Fitting a nanobody to an ArsC family protein

A surface that mixes charged and nonpolar groups poses two chemical problems at once. Carboxylates give up their water reluctantly unless offered polar partners, whereas hydrocarbon side chains are best covered by something of matching shape. The site considered here, on an ArsC family protein from the Terrabacteria group, had both kinds of group close together.

Target sequence: MRILIGLKRCSTCKNVEKILKDKNLVYEYREIDKHRPTKDELSAWAKNYGVPLSKLFNTSGVIYREQHLAERRKSMSEDEQIELLAGNGMLVKRPILLSDEPGEPSILVGRDISKKIDAANAVSTAKN

Starting nanobody: EVQLVESGGGLVQAGGSLRLSCVASGITGSIYVAAWYRQPPGNERDWVATISLSGTKYADSVKGRFTVSRDNAKNTLYLQMNSLEPEDTATYYCWDLPRNIWGQGTLVTVSS

Modelled complex:
Amino acid sequence: MRILIGLKRCSTCKNVEKILKDKNLVYEYREIDKHRPTKDELSAWAKNYGVPLSKLFNTSGVIYREQHLAERRKSMSEDEQIELLAGNGMLVKRPILLSDEPGEPSILVGRDISKKIDAANAVSTAKN
Amino acid sequence: EVQLVESGGGLVQAGGSLRLSCVASGITGSIYVAAWYRQPPGNERDWVATISLSGTKYADSVKGRFTVSRDNAKNTLYLQMNSLEPEDTATYYCWDLPRNIWGQGTLVTVSS
Repeated sequence: MRILIGLKRCSTCKNVEKILKDKNLVYEYREIDKHRPTKDELSAWAKNYGVPLSKLFNTSGVIYREQHLAERRKSMSEDEQIELLAGNGMLVKRPILLSDEPGEPSILVGRDISKKIDAANAVSTAKN
Repeated sequence: EVQLVESGGGLVQAGGSLRLSCVASGITGSIYVAAWYRQPPGNERDWVATISLSGTKYADSVKGRFTVSRDNAKNTLYLQMNSLEPEDTATYYCWDLPRNIWGQGTLVTVSS
């Protein structure tokens, strides 16, 4: 099972979808603005999957810059940062690819997805 | 603390039915993608069914006999198992992919 979390209008997200489709890799699409990541999901990505919190923020986004989050995050606990991400799905880095496929990374974020799909899919089998 | 707890397992005769439940506690929001797996005695875990935003998928061995569903208001997944066979004997687990959590399992025994 693969879950691609993203925005349909986002160019990076569109590029990842094209790569997955060109390789005939099956995935579920989750629209980050309609089904935004929850606090406990974001906590799992940071703690259970081991994604650095800095990588979960859309740091190139307007909201991140206008709210001065690069500076503010220095004084915030991990739980406070997760609450902030959970309160606004547009603040969350996109796309995110979750996978339980053998030989694939369990989670990939942003531009790492296109880089690592080629190596990972060599062991994927279409038995599901 | 986030937990999944399966229930509804037991002893049933071949041809019978059972409904398994998986209750999620301590979550915020809904279960978006979850699956049922089973582990037959002395064997590895096998995929049974998945429920996601786009629909449901089933292993070939259970198609037409098993139905997965969810009740988001109760944060509960269901597995309706009909026309049970002795080969369906296993411990059944629910799993949430985005949260990477498993339940402790519920035992189903199908007698001939």

All structures and all changes in binding described here were predictions, not measurements. Residues are numbered sequentially along each chain, without an antibody numbering scheme.

At the start, the binder's first loop, CDR1, placed Thr28 against target Thr38 and Asp40, and Tyr32 against target Arg30 and His35. CDR2 met target Met1, Glu28 and His35. CDR3 lay across target Ile3, Trp45, Tyr49 and Leu98, with its Arg99 forming a salt bridge to target Asp40. A script chose the edits, and each trial was built on and compared with the incumbent, the best design up to that point.

Trial 1. The CDR2 edit T50S left predicted affinity about level. Serine, which lacks threonine's methyl group, still rested against target Met1, although binder Leu97 lost its contact with that residue. The methyl group apparently contributed little, and the starting design remained the incumbent.

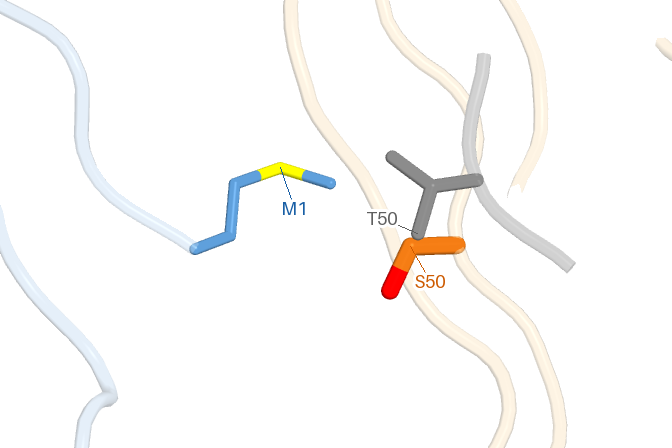
T50S beside target Met1, with the old side chain in gray, the new one in orange and the target in blue. Here and below, any dashes link polar atoms that lie close in one sampled model; a bond that most other predictions lack is treated as absent in the text.

Trial 2. With L53R, also in CDR2, predicted affinity rose. Leucine had simply leaned on target His35. Arginine kept that contact, hydrogen-bonded to the histidine and made a backbone hydrogen bond with target Glu28, while binder Tyr32 gained contact with target Ile3. A long side chain with a polar tip probably suited this polar patch because it could both pack and donate hydrogen bonds. The edit was carried forward.

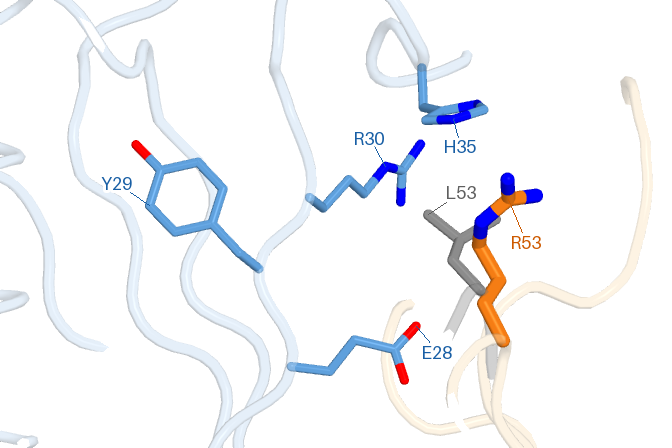
L53R with target Glu28, Tyr29, Arg30 and His35.

Trial 3. The paired CDR3 edits W95R and I101H scored about the same as the incumbent. Binder position 95 exchanged packing against target Asp100 for a salt bridge to it, and position 101 only grazed target Asn48 with either side chain. Binder Val2, Tyr32 and Leu97 lost contact with target Asp40, Ile3 and Leu98, respectively. Those losses may have offset the new charge pair, and neither edit was kept.

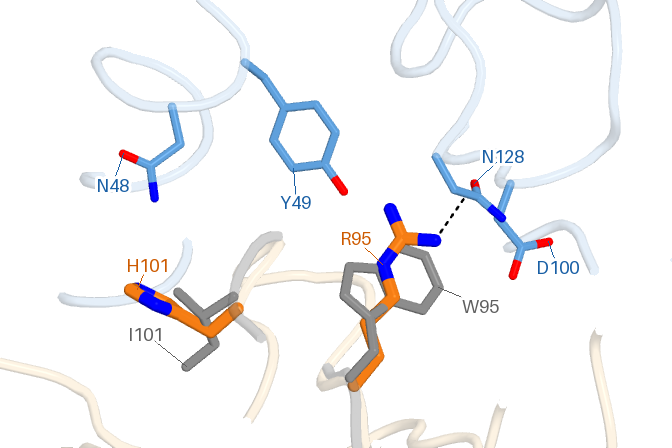
W95R and I101H with target Asn48, Tyr49 and Asp100.

Trial 4. S30P, in CDR1, made no appreciable difference to predicted affinity. Neither serine nor proline held a lasting contact with the target. Elsewhere, binder Pro98 gained contact with target Leu98, and binder Tyr32 parted from target Ile3. The loop seemed to tolerate proline's restricted backbone, but the incumbent stood.

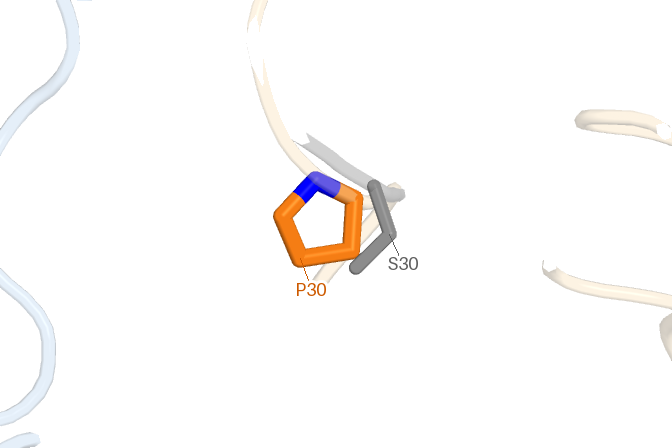
S30P, with no target residue near enough to be drawn.

Trial 5. Predicted affinity fell sharply with the CDR3 edit P98F. Proline had sat against target Ile3 and Glu41 and made a backbone hydrogen bond with target Trp45. The variant could not be placed reliably on the target, so its contacts were unknown. A phenyl ring was plausibly too large for the space, and the binder kept Pro98.

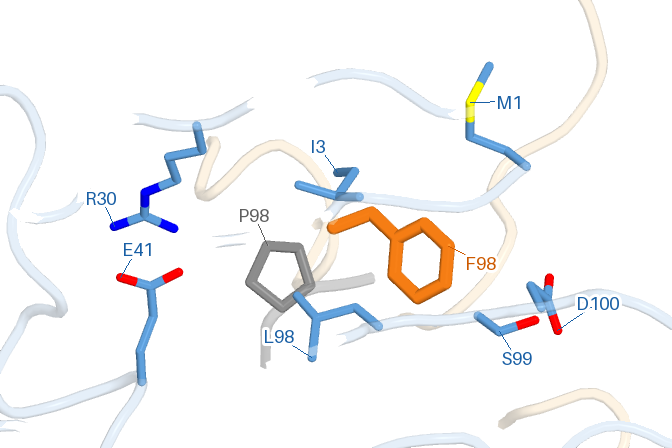
P98F among target Ile3, Arg30, Glu41 and Leu98.

Trial 6. The variant carrying N100L, in CDR3, scored above the incumbent. Asparagine had packed only against target Tyr49. Leucine retained that contact, added a backbone hydrogen bond with it and reached target Leu98, Ser106 and Ile107. Binder Leu97 gained target Ser99 but lost its own backbone bond with Tyr49, and binder Tyr32 and Thr50 left target Arg30 and Met1, respectively. The broader nonpolar contact probably outweighed these losses, and the edit was adopted.

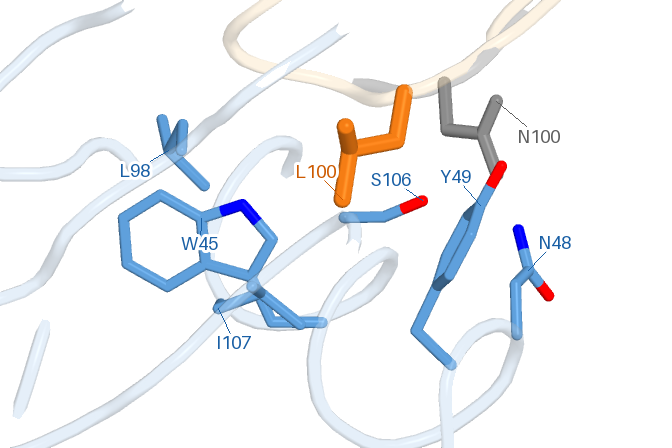
N100L with target Tyr49, Leu98, Ser106 and Ile107.

Trial 7. Together, R99Y and L100I scored far below the incumbent. Binder Arg99 had lain against target Asp40 and Glu41, with a salt bridge to the former, while binder Leu100 covered the patch around target Tyr49. No dependable arrangement emerged for the variant. Removing the positive charge, branching the neighbouring side chain closer to the backbone, or both could have been responsible. Both CDR3 edits were discarded.

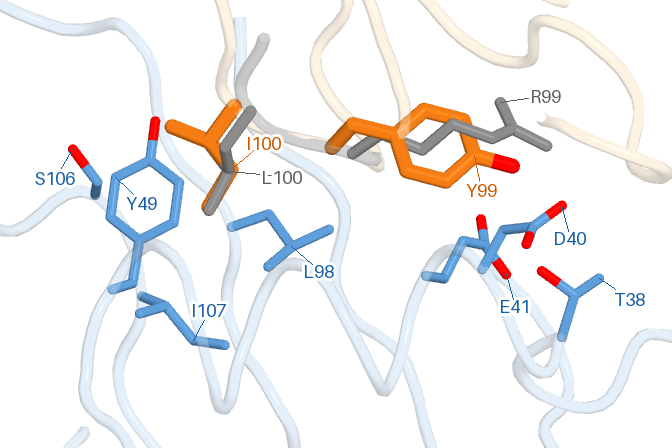
R99Y and L100I with target Asp40, Glu41, Tyr49 and Ile107.

Trial 8. P98L brought a large fall in predicted affinity. Proline's contacts with target Ile3, Glu41 and Trp45 gave way to a complex too uncertain to interpret. Leucine is nonpolar, like the phenylalanine tried earlier, so the two results suggested that hydrophobicity was not enough at this CDR3 position and that room was limited. The incumbent was unchanged.

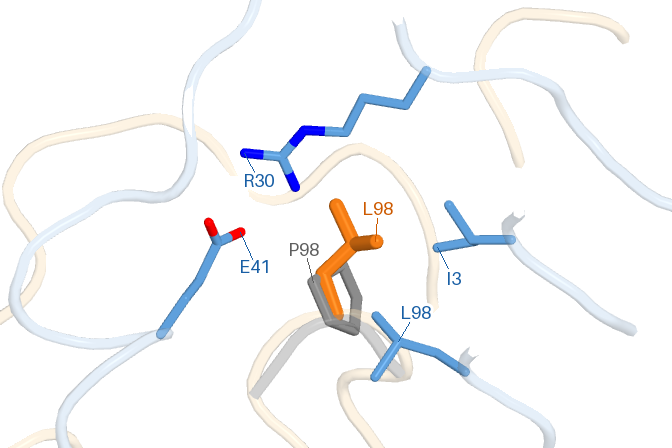
P98L, laid onto the earlier design's pose, with target Ile3, Arg30, Glu41 and Leu98.

Trial 9. With L97Y in CDR3, the design scored below the incumbent. Leucine had touched target Met1, Ile3, Leu98 and Ser99. Tyrosine kept the first two but traded the others for packing and a hydrogen bond with target Asp100. Binder Tyr32 also lost target Ile3, and binder Ser54 lost its backbone bond with target Glu28. The larger ring may have displaced neighbouring loops at a cost the new bond did not repay, and leucine stayed.

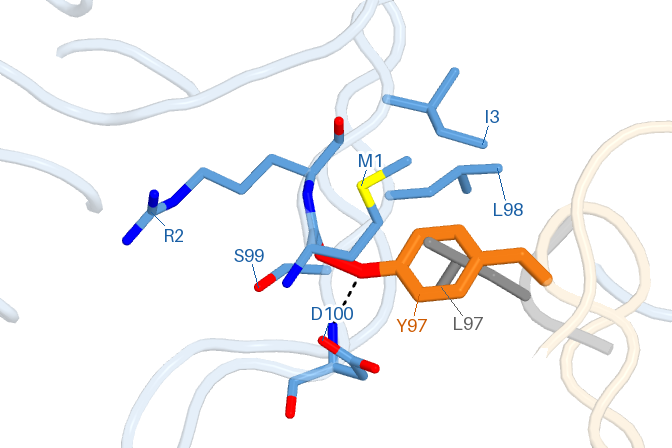
L97Y with target Met1, Ile3, Leu98, Ser99 and Asp100.

Trial 10. Predicted affinity held roughly steady after the CDR1 edit T28N. Both residues packed against target Thr38 and made a backbone hydrogen bond with target Asp40. Threonine's further hydrogen bond to Asp40 was replaced by one from asparagine to that residue's backbone, along with some packing. This looked like an even exchange between small polar groups, and the edit was not retained.

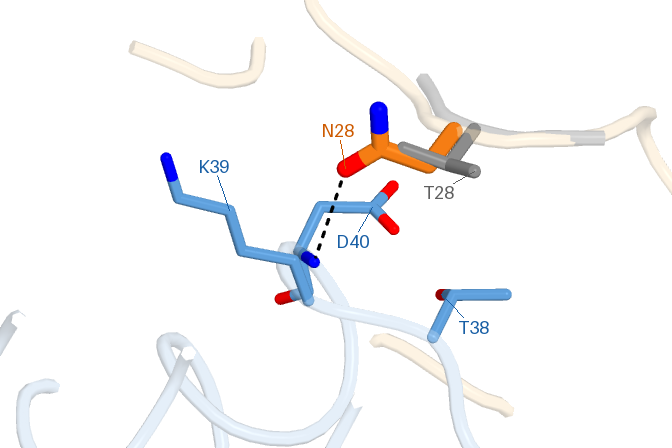
T28N beside target Thr38, Lys39 and Asp40.

Trial 11. When S52Y was introduced into CDR2, predicted affinity fell. Serine had hydrogen-bonded to target Glu28, whereas tyrosine only lay against it and target Met1. Binder Ser54 also lost its hydrogen bonds with Glu28, binder Tyr32 shifted from target Ile3 to Arg30, and binder Thr50 regained target Met1. The bulky ring probably disturbed the close approach of this loop, and the edit was dropped.

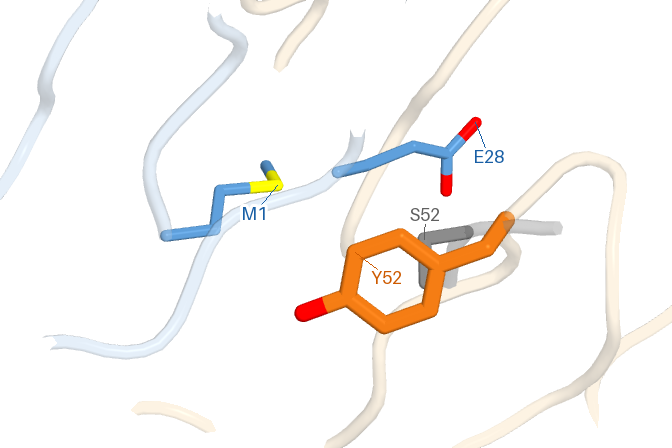
S52Y with target Met1 and Glu28.

Trial 12. The CDR3 combination of P98V and L100N scored above the incumbent. Valine kept proline's contact with target Glu41 and its backbone bond with Trp45, and packed against target Trp45 and Leu98 in place of Ile3. The restored binder Asn100 gave up leucine's wider reach but touched target Tyr49 and bonded to the backbone of target Asn48. Binder Leu97 recovered its backbone bond with Tyr49, and binder Arg99 traded packing on target Asp40 for Ala44. Both edits were carried forward. The new incumbent differed from the already surpassed design of trial 2 only by P98V, which implied that compact, branched valine was itself beneficial. Whether the return to asparagine helped remained unresolved.

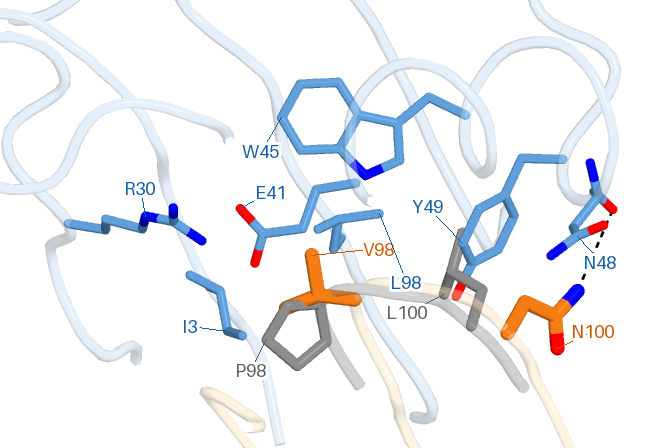
P98V and L100N with target Glu41, Trp45, Asn48, Tyr49 and Leu98.

Trial 13. S30P in CDR1 and S54A in CDR2 together raised predicted affinity. Binder position 30 still made no steady contact. Ala54 packed against target Tyr27 and Glu28, replacing serine's hydrogen bonds with Glu28. Binder Ser52 and Thr28 also lost hydrogen bonds, to target Glu28 and Asp40 respectively, while binder Thr50 gained one to target Asp100 and binder Arg53 settled against Glu28. The earlier neutrality of S30P pointed toward the alanine, but that test had used a different background, so the credit was uncertain. Both edits were kept.

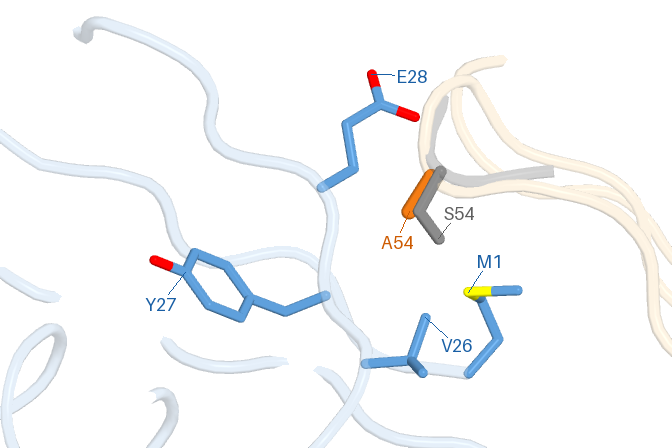
S54A, with the old binder laid onto the new pose, beside target Val26, Tyr27 and Glu28.

Trial 14. After the CDR3 edits R99V and N100G, predicted affinity fell steeply. Binder Arg99 had formed salt bridges with target Asp40 and Glu41, and binder Asn100 had engaged target Asn48 and Tyr49. The variant found no trustworthy position on the target. As in trial 7, loss of the charge was a likely contributor, but glycine also removed a side chain and may have loosened the loop. Neither edit was adopted.

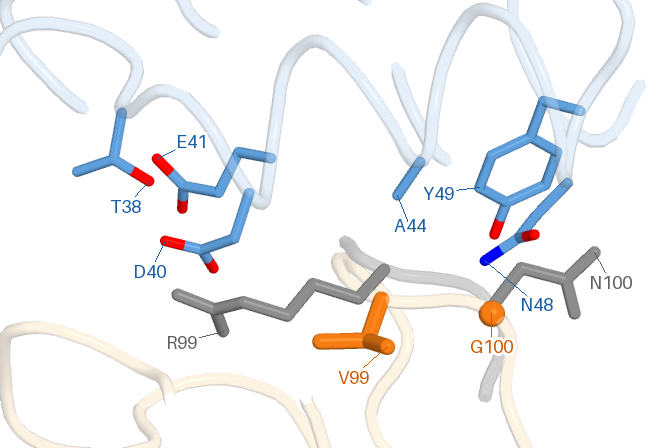
R99V and N100G, laid onto the earlier design's pose, with target Asp40, Glu41, Asn48 and Tyr49.

Trial 15. The CDR1 edit Y32L scored far below the incumbent. Tyrosine had rested on target Ile3 and Arg30, but the variant docked differently, with leucine against target Asp100. The change suggested that tyrosine helped to set the orientation of the whole binder in a way that a smaller aliphatic group could not. The binder retained Tyr32.

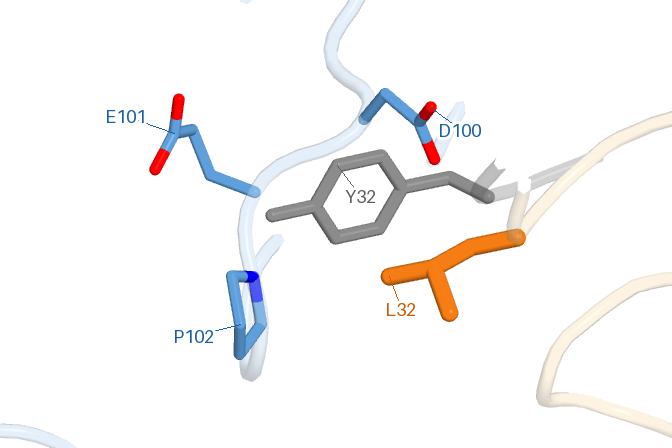
Y32L, with the old binder laid onto the new pose, near target Asp100, Glu101 and Pro102.

Trial 16. With Y32F, predicted affinity again fell by a wide margin. The binder took up a different pose, in which phenylalanine left target Ile3 and Arg30 for packing and a backbone hydrogen bond with target Asp100. Since only the hydroxyl had been removed, an aromatic ring alone appeared insufficient. The incumbent's contacts showed no hydrogen bond for that hydroxyl and so did not explain its importance. The edit was rejected.

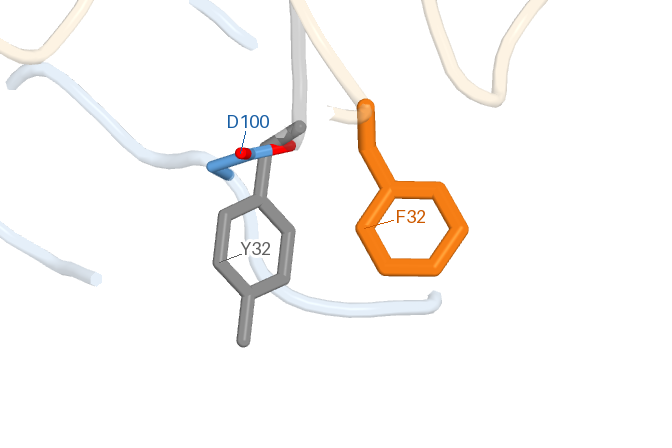
Y32F, with the old binder laid onto the new pose, near target Asp100.

Trial 17. Combining R53I in CDR2 with V98L in CDR3 gave a design that scored far below the incumbent. Binder Arg53 had by now formed a salt bridge with target Glu28, and binder Val98 had fitted against target Ile3, Glu41 and Trp45. The variant's placement was too uncertain to assign new contacts. Trial 8 made the leucine a reasonable suspect, although losing the arginine could also have mattered. Neither edit was kept.

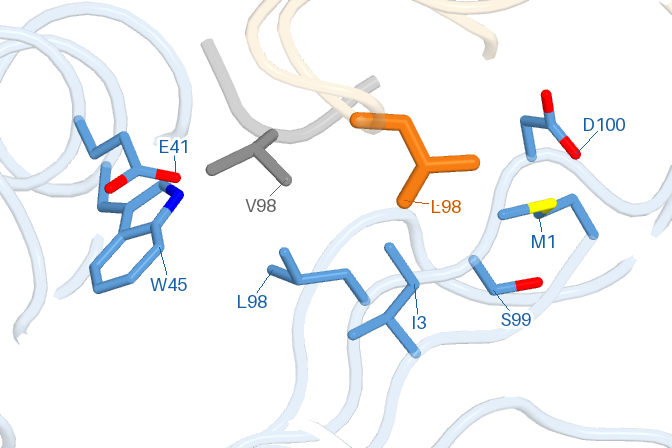
V98L among target Ile3, Glu41, Trp45 and Leu98.

The best design overall was that of trial 13, which differed from the start by S30P, L53R, S54A and P98V. It scored far above the starting nanobody, and its interface was predicted with confidence.

Final sequence: EVQLVESGGGLVQAGGSLRLSCVASGITGPIYVAAWYRQPPGNERDWVATISRAGTKYADSVKGRFTVSRDNAKNTLYLQMNSLEPEDTATYYCWDLVRNIWGQGTLVTVSS

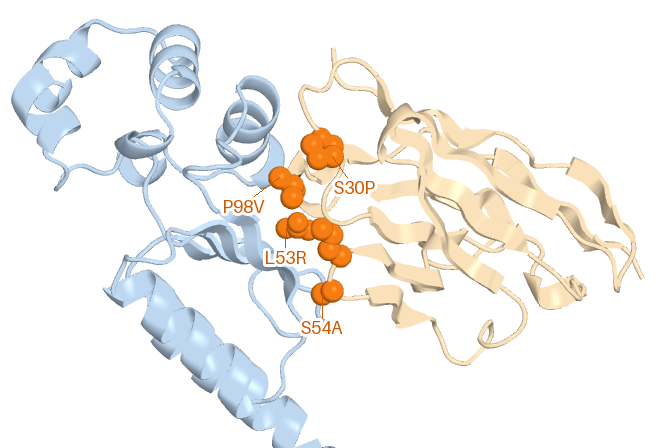
The final complex, with the target in pale blue, the binder in pale orange and the side chains that differ from the start as orange spheres.

The predictions favored a binder that met the target's carboxylates with positive charge and covered its nonpolar surface with closely sized side chains. Binder Arg53 paired with target Glu28, Arg99 with target Asp40 and Glu41, and the unedited Lys57 with target Glu101. The packing was best served by valine at binder position 98, against target Ile3, Glu41 and Trp45, by leucine at 97, against target Leu98, and by tyrosine at 32, against target Ile3 and Arg30. Small residues suited binder positions 52 and 54. Either asparagine or leucine could serve at 100 beside target Tyr49, and positions 28, 30 and 50 tolerated the modest changes tried.

The predictions disfavored leucine or phenylalanine at binder position 98, tyrosine at 52 or 97, and even a conservative replacement of Tyr32. They also argued for preserving Arg99, although it was only ever replaced together with its neighbour. A new hydrogen bond or salt bridge did not guarantee higher predicted affinity, and was best judged together with the contacts lost around it.